Client: What surface does this nanobody cover on its target, the murein hydrolase activator NlpD from Mycobacteroides franklinii?

Target: MGVRIENAVGTPVLAAADGLITRAGTLASNDTVVAIQHPDGVVTQYWHVDTWVVSPSQPVKAGEQIATFGENRHADGLYFQVSRDGKPTDARAWLASHGAQLGLLEF

Starting nanobody: QVQLVESGGGLVQAGGSLRLSCAASGFTSRNYQTAWYRQAPGKEREWVAAISSRRGLTKYADSVKGRFTISRDNAKNTVYLQMNSLKPEDTAVYYCYVNSGEEYWGQGTQVTVSA

Consultant: A patch of strands and loops. The target's W52 and V53 offer hydrophobic surface, S55 a hydroxyl, and D50 and E64 negative charges. Numbering is sequential along each chain, not by an antibody scheme. Every structure and binding effect here comes from computer prediction, not measurement.

Client: What does Y32S in CDR1 do to binding?

Consultant: Nothing, as predicted against the starting design. Tyrosine and serine both just graze the target's W52, so the ring seems to contribute little.

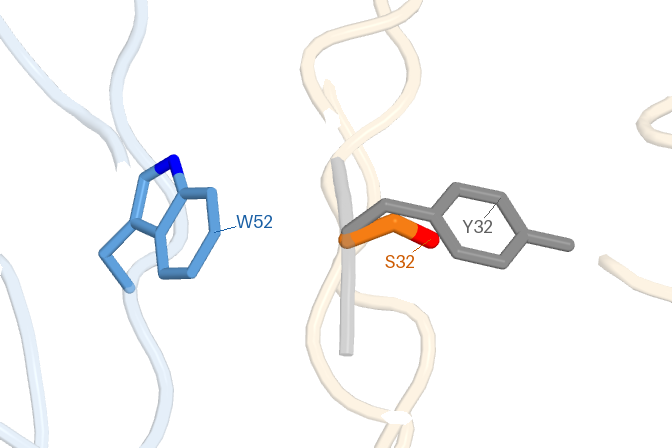
Y32S beside the target's W52, with the old side chain gray, the new one orange and target residues blue. Each close-up shows one of several predicted models, with close polar atoms joined by dashes; the text goes by what most predictions agree on, which may be fewer bonds.

Client: Is the CDR2 mutant S52N+L57F a downgrade?

Consultant: Yes, a predicted downgrade. The binder's S52 lies lightly against the target's T51, W52 and V53, and its L57 packs on V53. The mutant has no reliable pose, and either swap could be responsible.

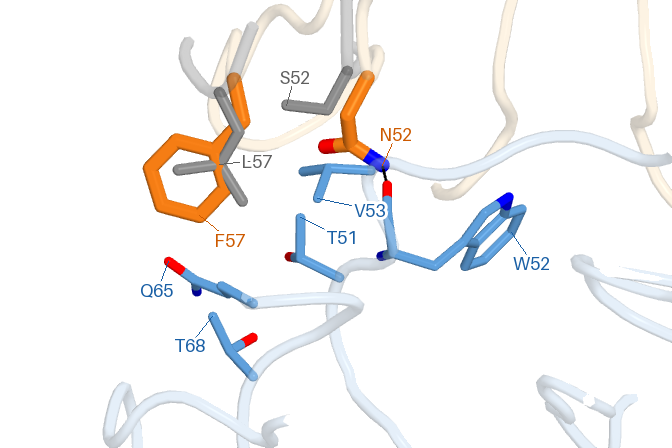
S52N+L57F near the target's T51, W52, V53 and Q65.

Client: Does E103L in CDR3 improve recognition?

Consultant: No, predicted recognition worsens. The glutamate only brushes the target's P56, and the leucine mutant cannot be placed with confidence. So faint a contact doesn't explain the loss.

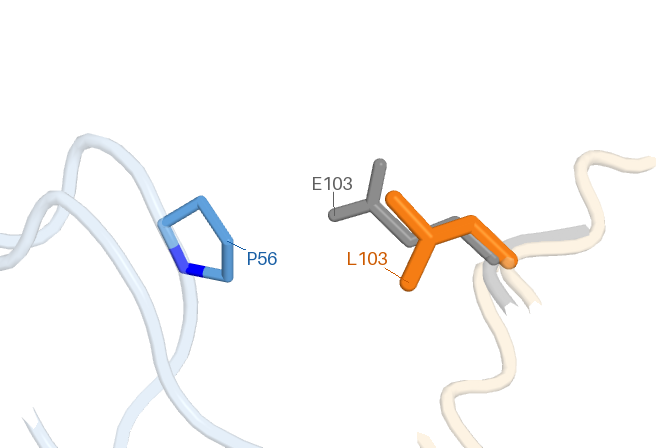
E103L beside the target's P56.

Client: True or false: S52R+K59M in CDR2 changes binding very little.

Consultant: False; predicted binding deteriorates sharply. The binder's K59 lies against the target's V53 and V54, forms a salt bridge with E64 and hydrogen-bonds to the Q65 backbone. Methionine lacks that polar tip, but the pose is uncertain and the arginine may matter as much.

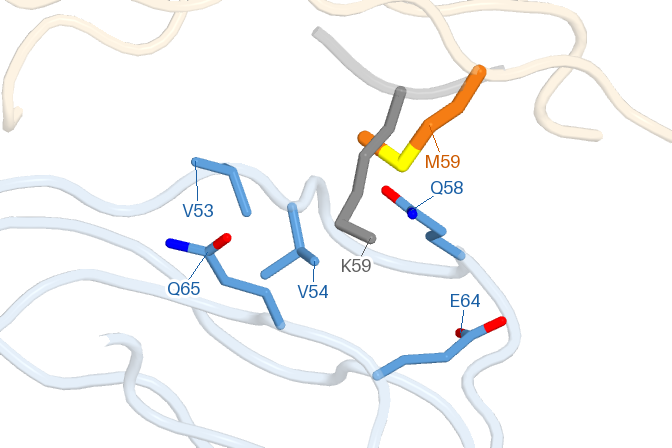
K59M among the target's V53, V54, E64 and Q65.

Client: A verdict on N99D in CDR3?

Consultant: Decline, the prediction says. The asparagine hydrogen-bonds to the backbone of the target's A24. No dependable pose emerges for aspartate, whose charge may sit poorly near backbone carbonyls.

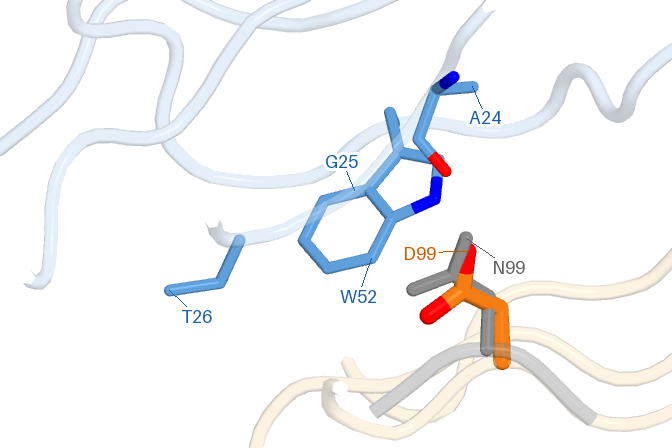
N99D near the target's A24, G25 and T26.

Client: Should S52Y alone count as a downgrade?

Consultant: No, essentially a lateral move in the prediction. Unlike the small serine, tyrosine packs on the target's V53 and V54 and hydrogen-bonds to their backbone, S55 and Q58. However, the binder's R54 and R55 lose their salt bridges to the target's D50, so gains and losses may cancel.

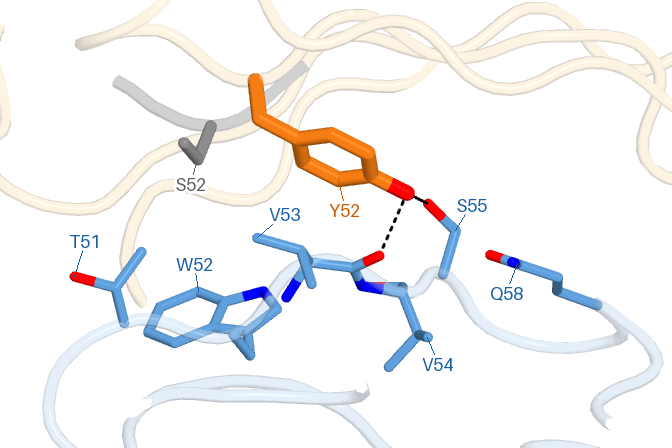
S52Y with the target's V53, V54, S55 and Q58.

Client: Does Q33W+T58M, spanning CDR1 and CDR2, improve recognition?

Consultant: No, recognition is predicted to be much worse. The binder's Q33 rests on the target's W52 and V53, while its T58 hardly reaches V53. Tryptophan may crowd the site, but the swaps come together and yield no trustworthy pose.

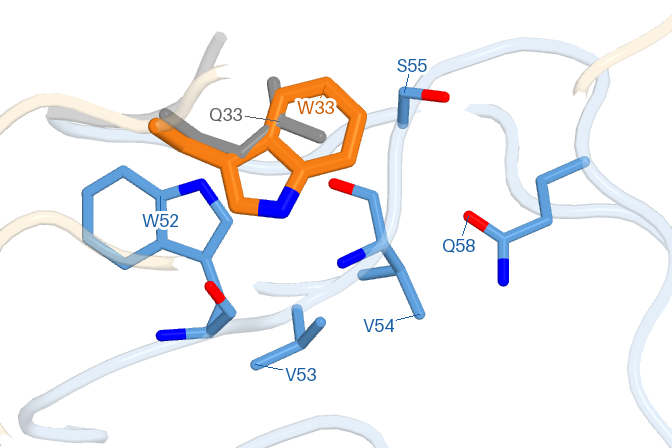
Q33W near the target's W52, V53 and S55.

Client: True or false: Q33H+S52L makes little difference.

Consultant: False; modelled binding falls steeply, and the pose is unresolved. Both original residues face the target's W52 and V53. Another loss involving the binder's Q33 suggests that its flexible amide suits this spot, though neither mutant isolates it.

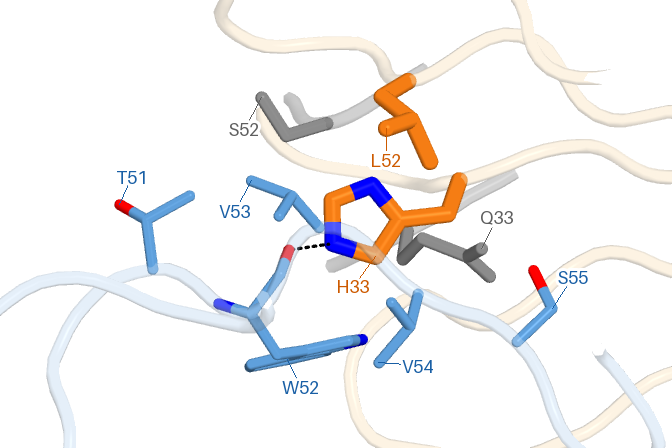
Q33H+S52L around the target's W52 and V53.

Client: How would you sum up L57Q+T58K in CDR2?

Consultant: A large predicted decline. Glutamine puts a polar group where leucine covers the target's V53, and lysine adds a charge next door. Losing that hydrophobic contact is a plausible cause, but there is no firm pose to confirm it.

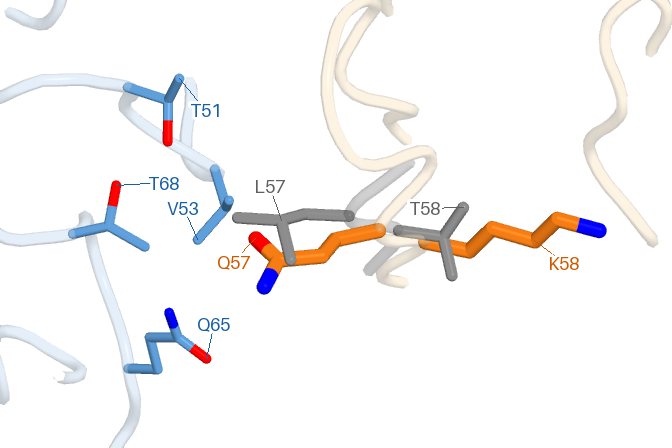
L57Q+T58K near the target's V53 and Q65.

Client: Is T58D a step down?

Consultant: No, it is predicted to be about level. Aspartate, like threonine, only skims the target's V53, so this position appears peripheral enough to accept a negative charge.

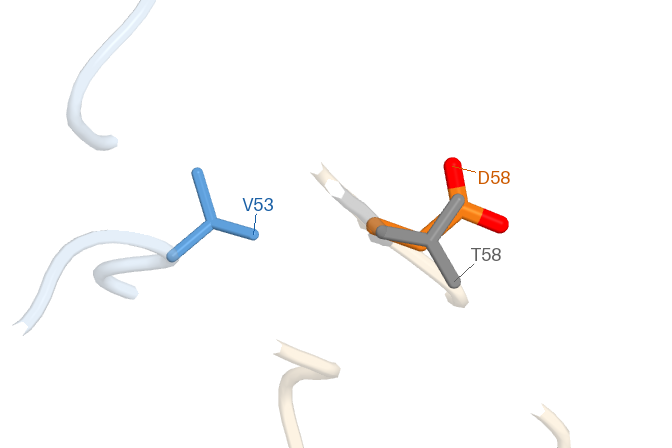
T58D beside the target's V53.

Client: Does G101A in CDR3 help recognition?

Consultant: No; computed recognition is essentially unaffected. Glycine and alanine both make only glancing contact with the target's T26, and the extra methyl finds no evident use.

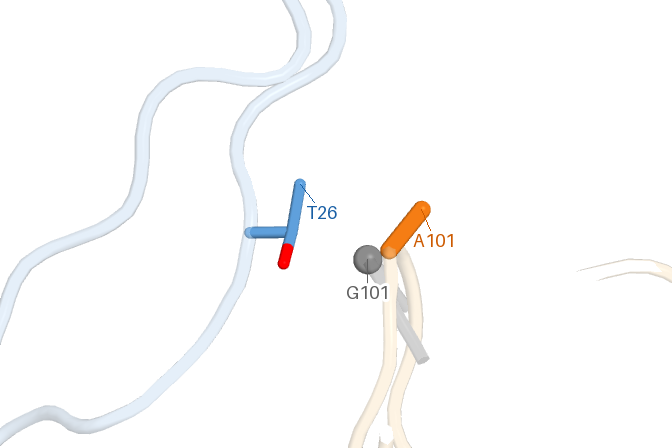
G101A beside the target's T26.

Client: True or false: S52T+R55G in CDR2 leaves binding much the same.

Consultant: False; expected binding drops heavily. The binder's R55 pairs with the target's D50 and packs on T51 and T68. Glycine removes that side chain, while threonine adds a branch at the binder's position 52. With no convincing pose, this mutant cannot separate the two effects.

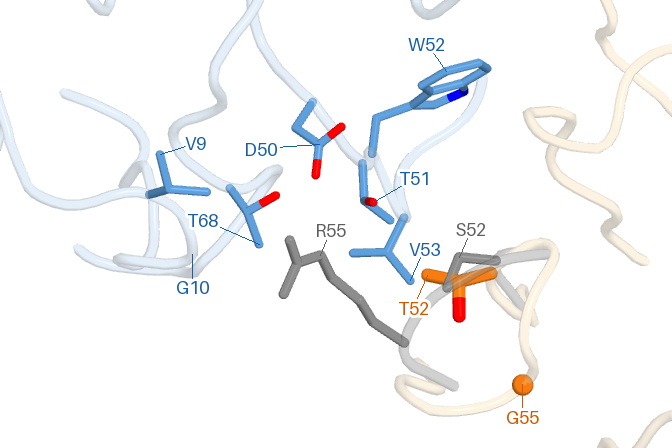
S52T+R55G laid onto the earlier design's pose, near the target's D50, T51, W52 and V53.

Client: Your verdict on K59R+N99S?

Consultant: Decline, as modelled, so the starting design is still the best design so far. Arginine keeps the charge facing the target's E64 but changes its shape, and serine shortens the side chain that reaches the target's A24. The pose is unreliable, and neither swap can be singled out.

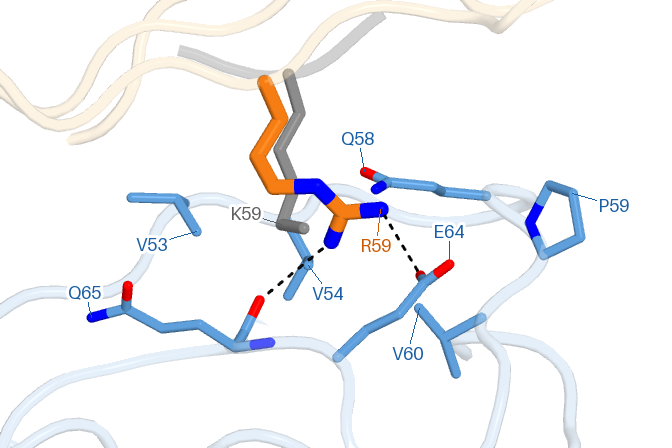
K59R near the target's V53, E64 and Q65.

Client: Is R55G by itself a downgrade?

Consultant: No, a predicted upgrade, and it becomes the best design so far. Glycine gives up the salt bridge to the target's D50 and makes no lasting contact, and the binder's N31 leaves the target's W52. In return, the binder's W47 packs on the target's P59, its N99 meets G25, and its G101 forms a backbone hydrogen bond with T26. A more flexible CDR2 may let the nanobody settle differently. The earlier loss with S52T+R55G now points to the threonine, alone or in combination.

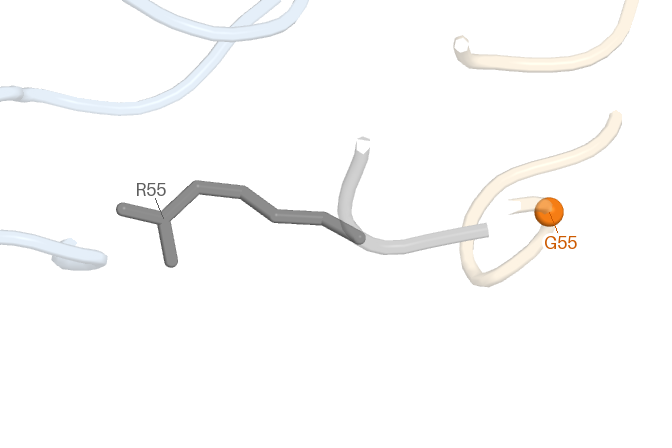
R55G with the previous binder laid onto the mutant's pose, and no target residue close enough to draw.

Client: Does adding K59H to that design improve recognition?

Consultant: No; predicted recognition is about the same, so the lysine stays. Histidine loses the salt bridge to the target's E64 and the contact with V54, but still packs on V53 and E64, keeps the Q65 backbone bond and adds a hydrogen bond to Q58. The salt bridge therefore looks replaceable.

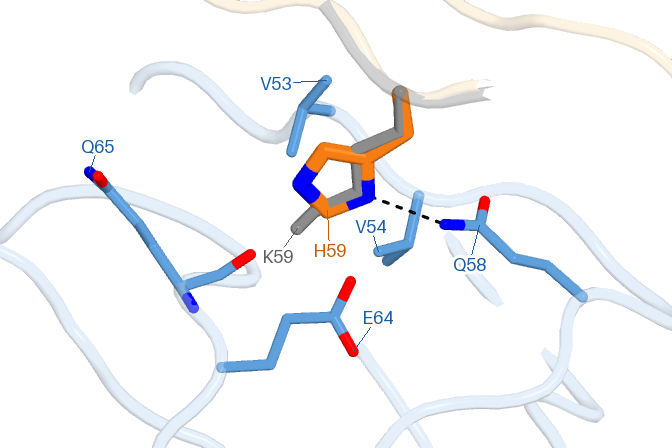
K59H among the target's V53, Q58, E64 and Q65.

Client: True or false: adding A50S+N99S, in CDR2 and CDR3, to the R55G design changes binding very little.

Consultant: False; predicted binding improves, and both swaps are kept. Alanine only grazes the target's V53 and Q58, whereas serine's hydroxyl hydrogen-bonds to S55. At the binder's position 99, packing on the target's A24 and G25 fades to a light touch. The binder's Q33 gains hydrogen bonds to the target's S55 and V53 backbone, while its Y37 and Y97 let go of S55. This rearranged polar network may explain the gain, though neither swap earns sole credit.

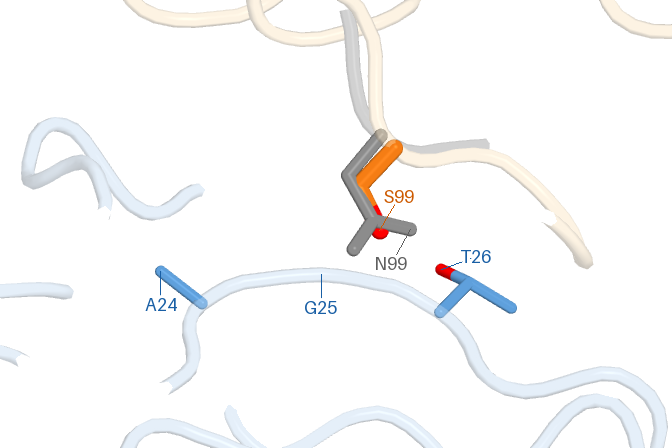
N99S near the target's A24, G25 and T26.

Client: Which design is best overall?

Consultant: The one carrying A50S+R55G+N99S. It is predicted to bind far better than the start, with moderate confidence in the modelled interface.

Final nanobody: QVQLVESGGGLVQAGGSLRLSCAASGFTSRNYQTAWYRQAPGKEREWVASISSRGGLTKYADSVKGRFTISRDNAKNTVYLQMNSLKPEDTAVYYCYVSSGEEYWGQGTQVTVSA

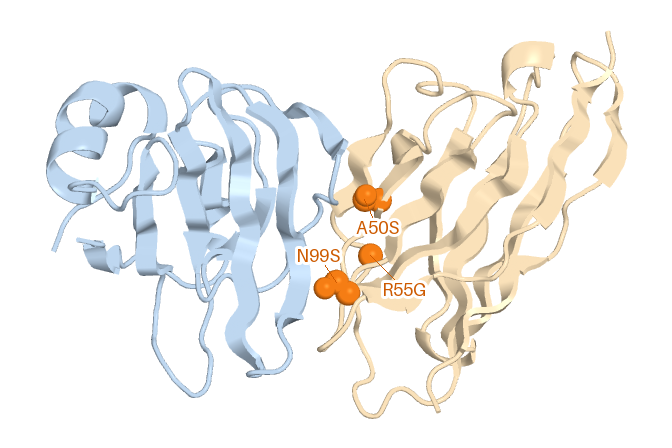
The final complex, target pale blue and binder pale orange, with the side chains of A50S+R55G+N99S marked as orange spheres.

Client: What does this target want from a binder?

Consultant: The predictions favor hydrophobic cover combined with well-placed hydrogen bonds. At the center, the binder's Q33 packs on the target's W52 and V53 and bonds to the nearby backbone and S55. A small hydroxyl at the binder's position 50 also meets S55, and its aliphatic L57 covers V53. The binder's aromatic Y37, W47 and Y97 lie against the target's P56, Q58 and P59.

At the edges, the binder's R54 pairs with the target's D50, and lysine or histidine at position 59 suits the area around E64 and Q65. Glycine is favored over a second arginine at the binder's position 55, and its G101 meets the target's T26 and A28 backbone to backbone.

The predictions argue against N99D and E103L. Replacing the binder's Q33 or L57 also looks risky, as do S52 swaps other than tyrosine, though that evidence comes entirely from paired swaps.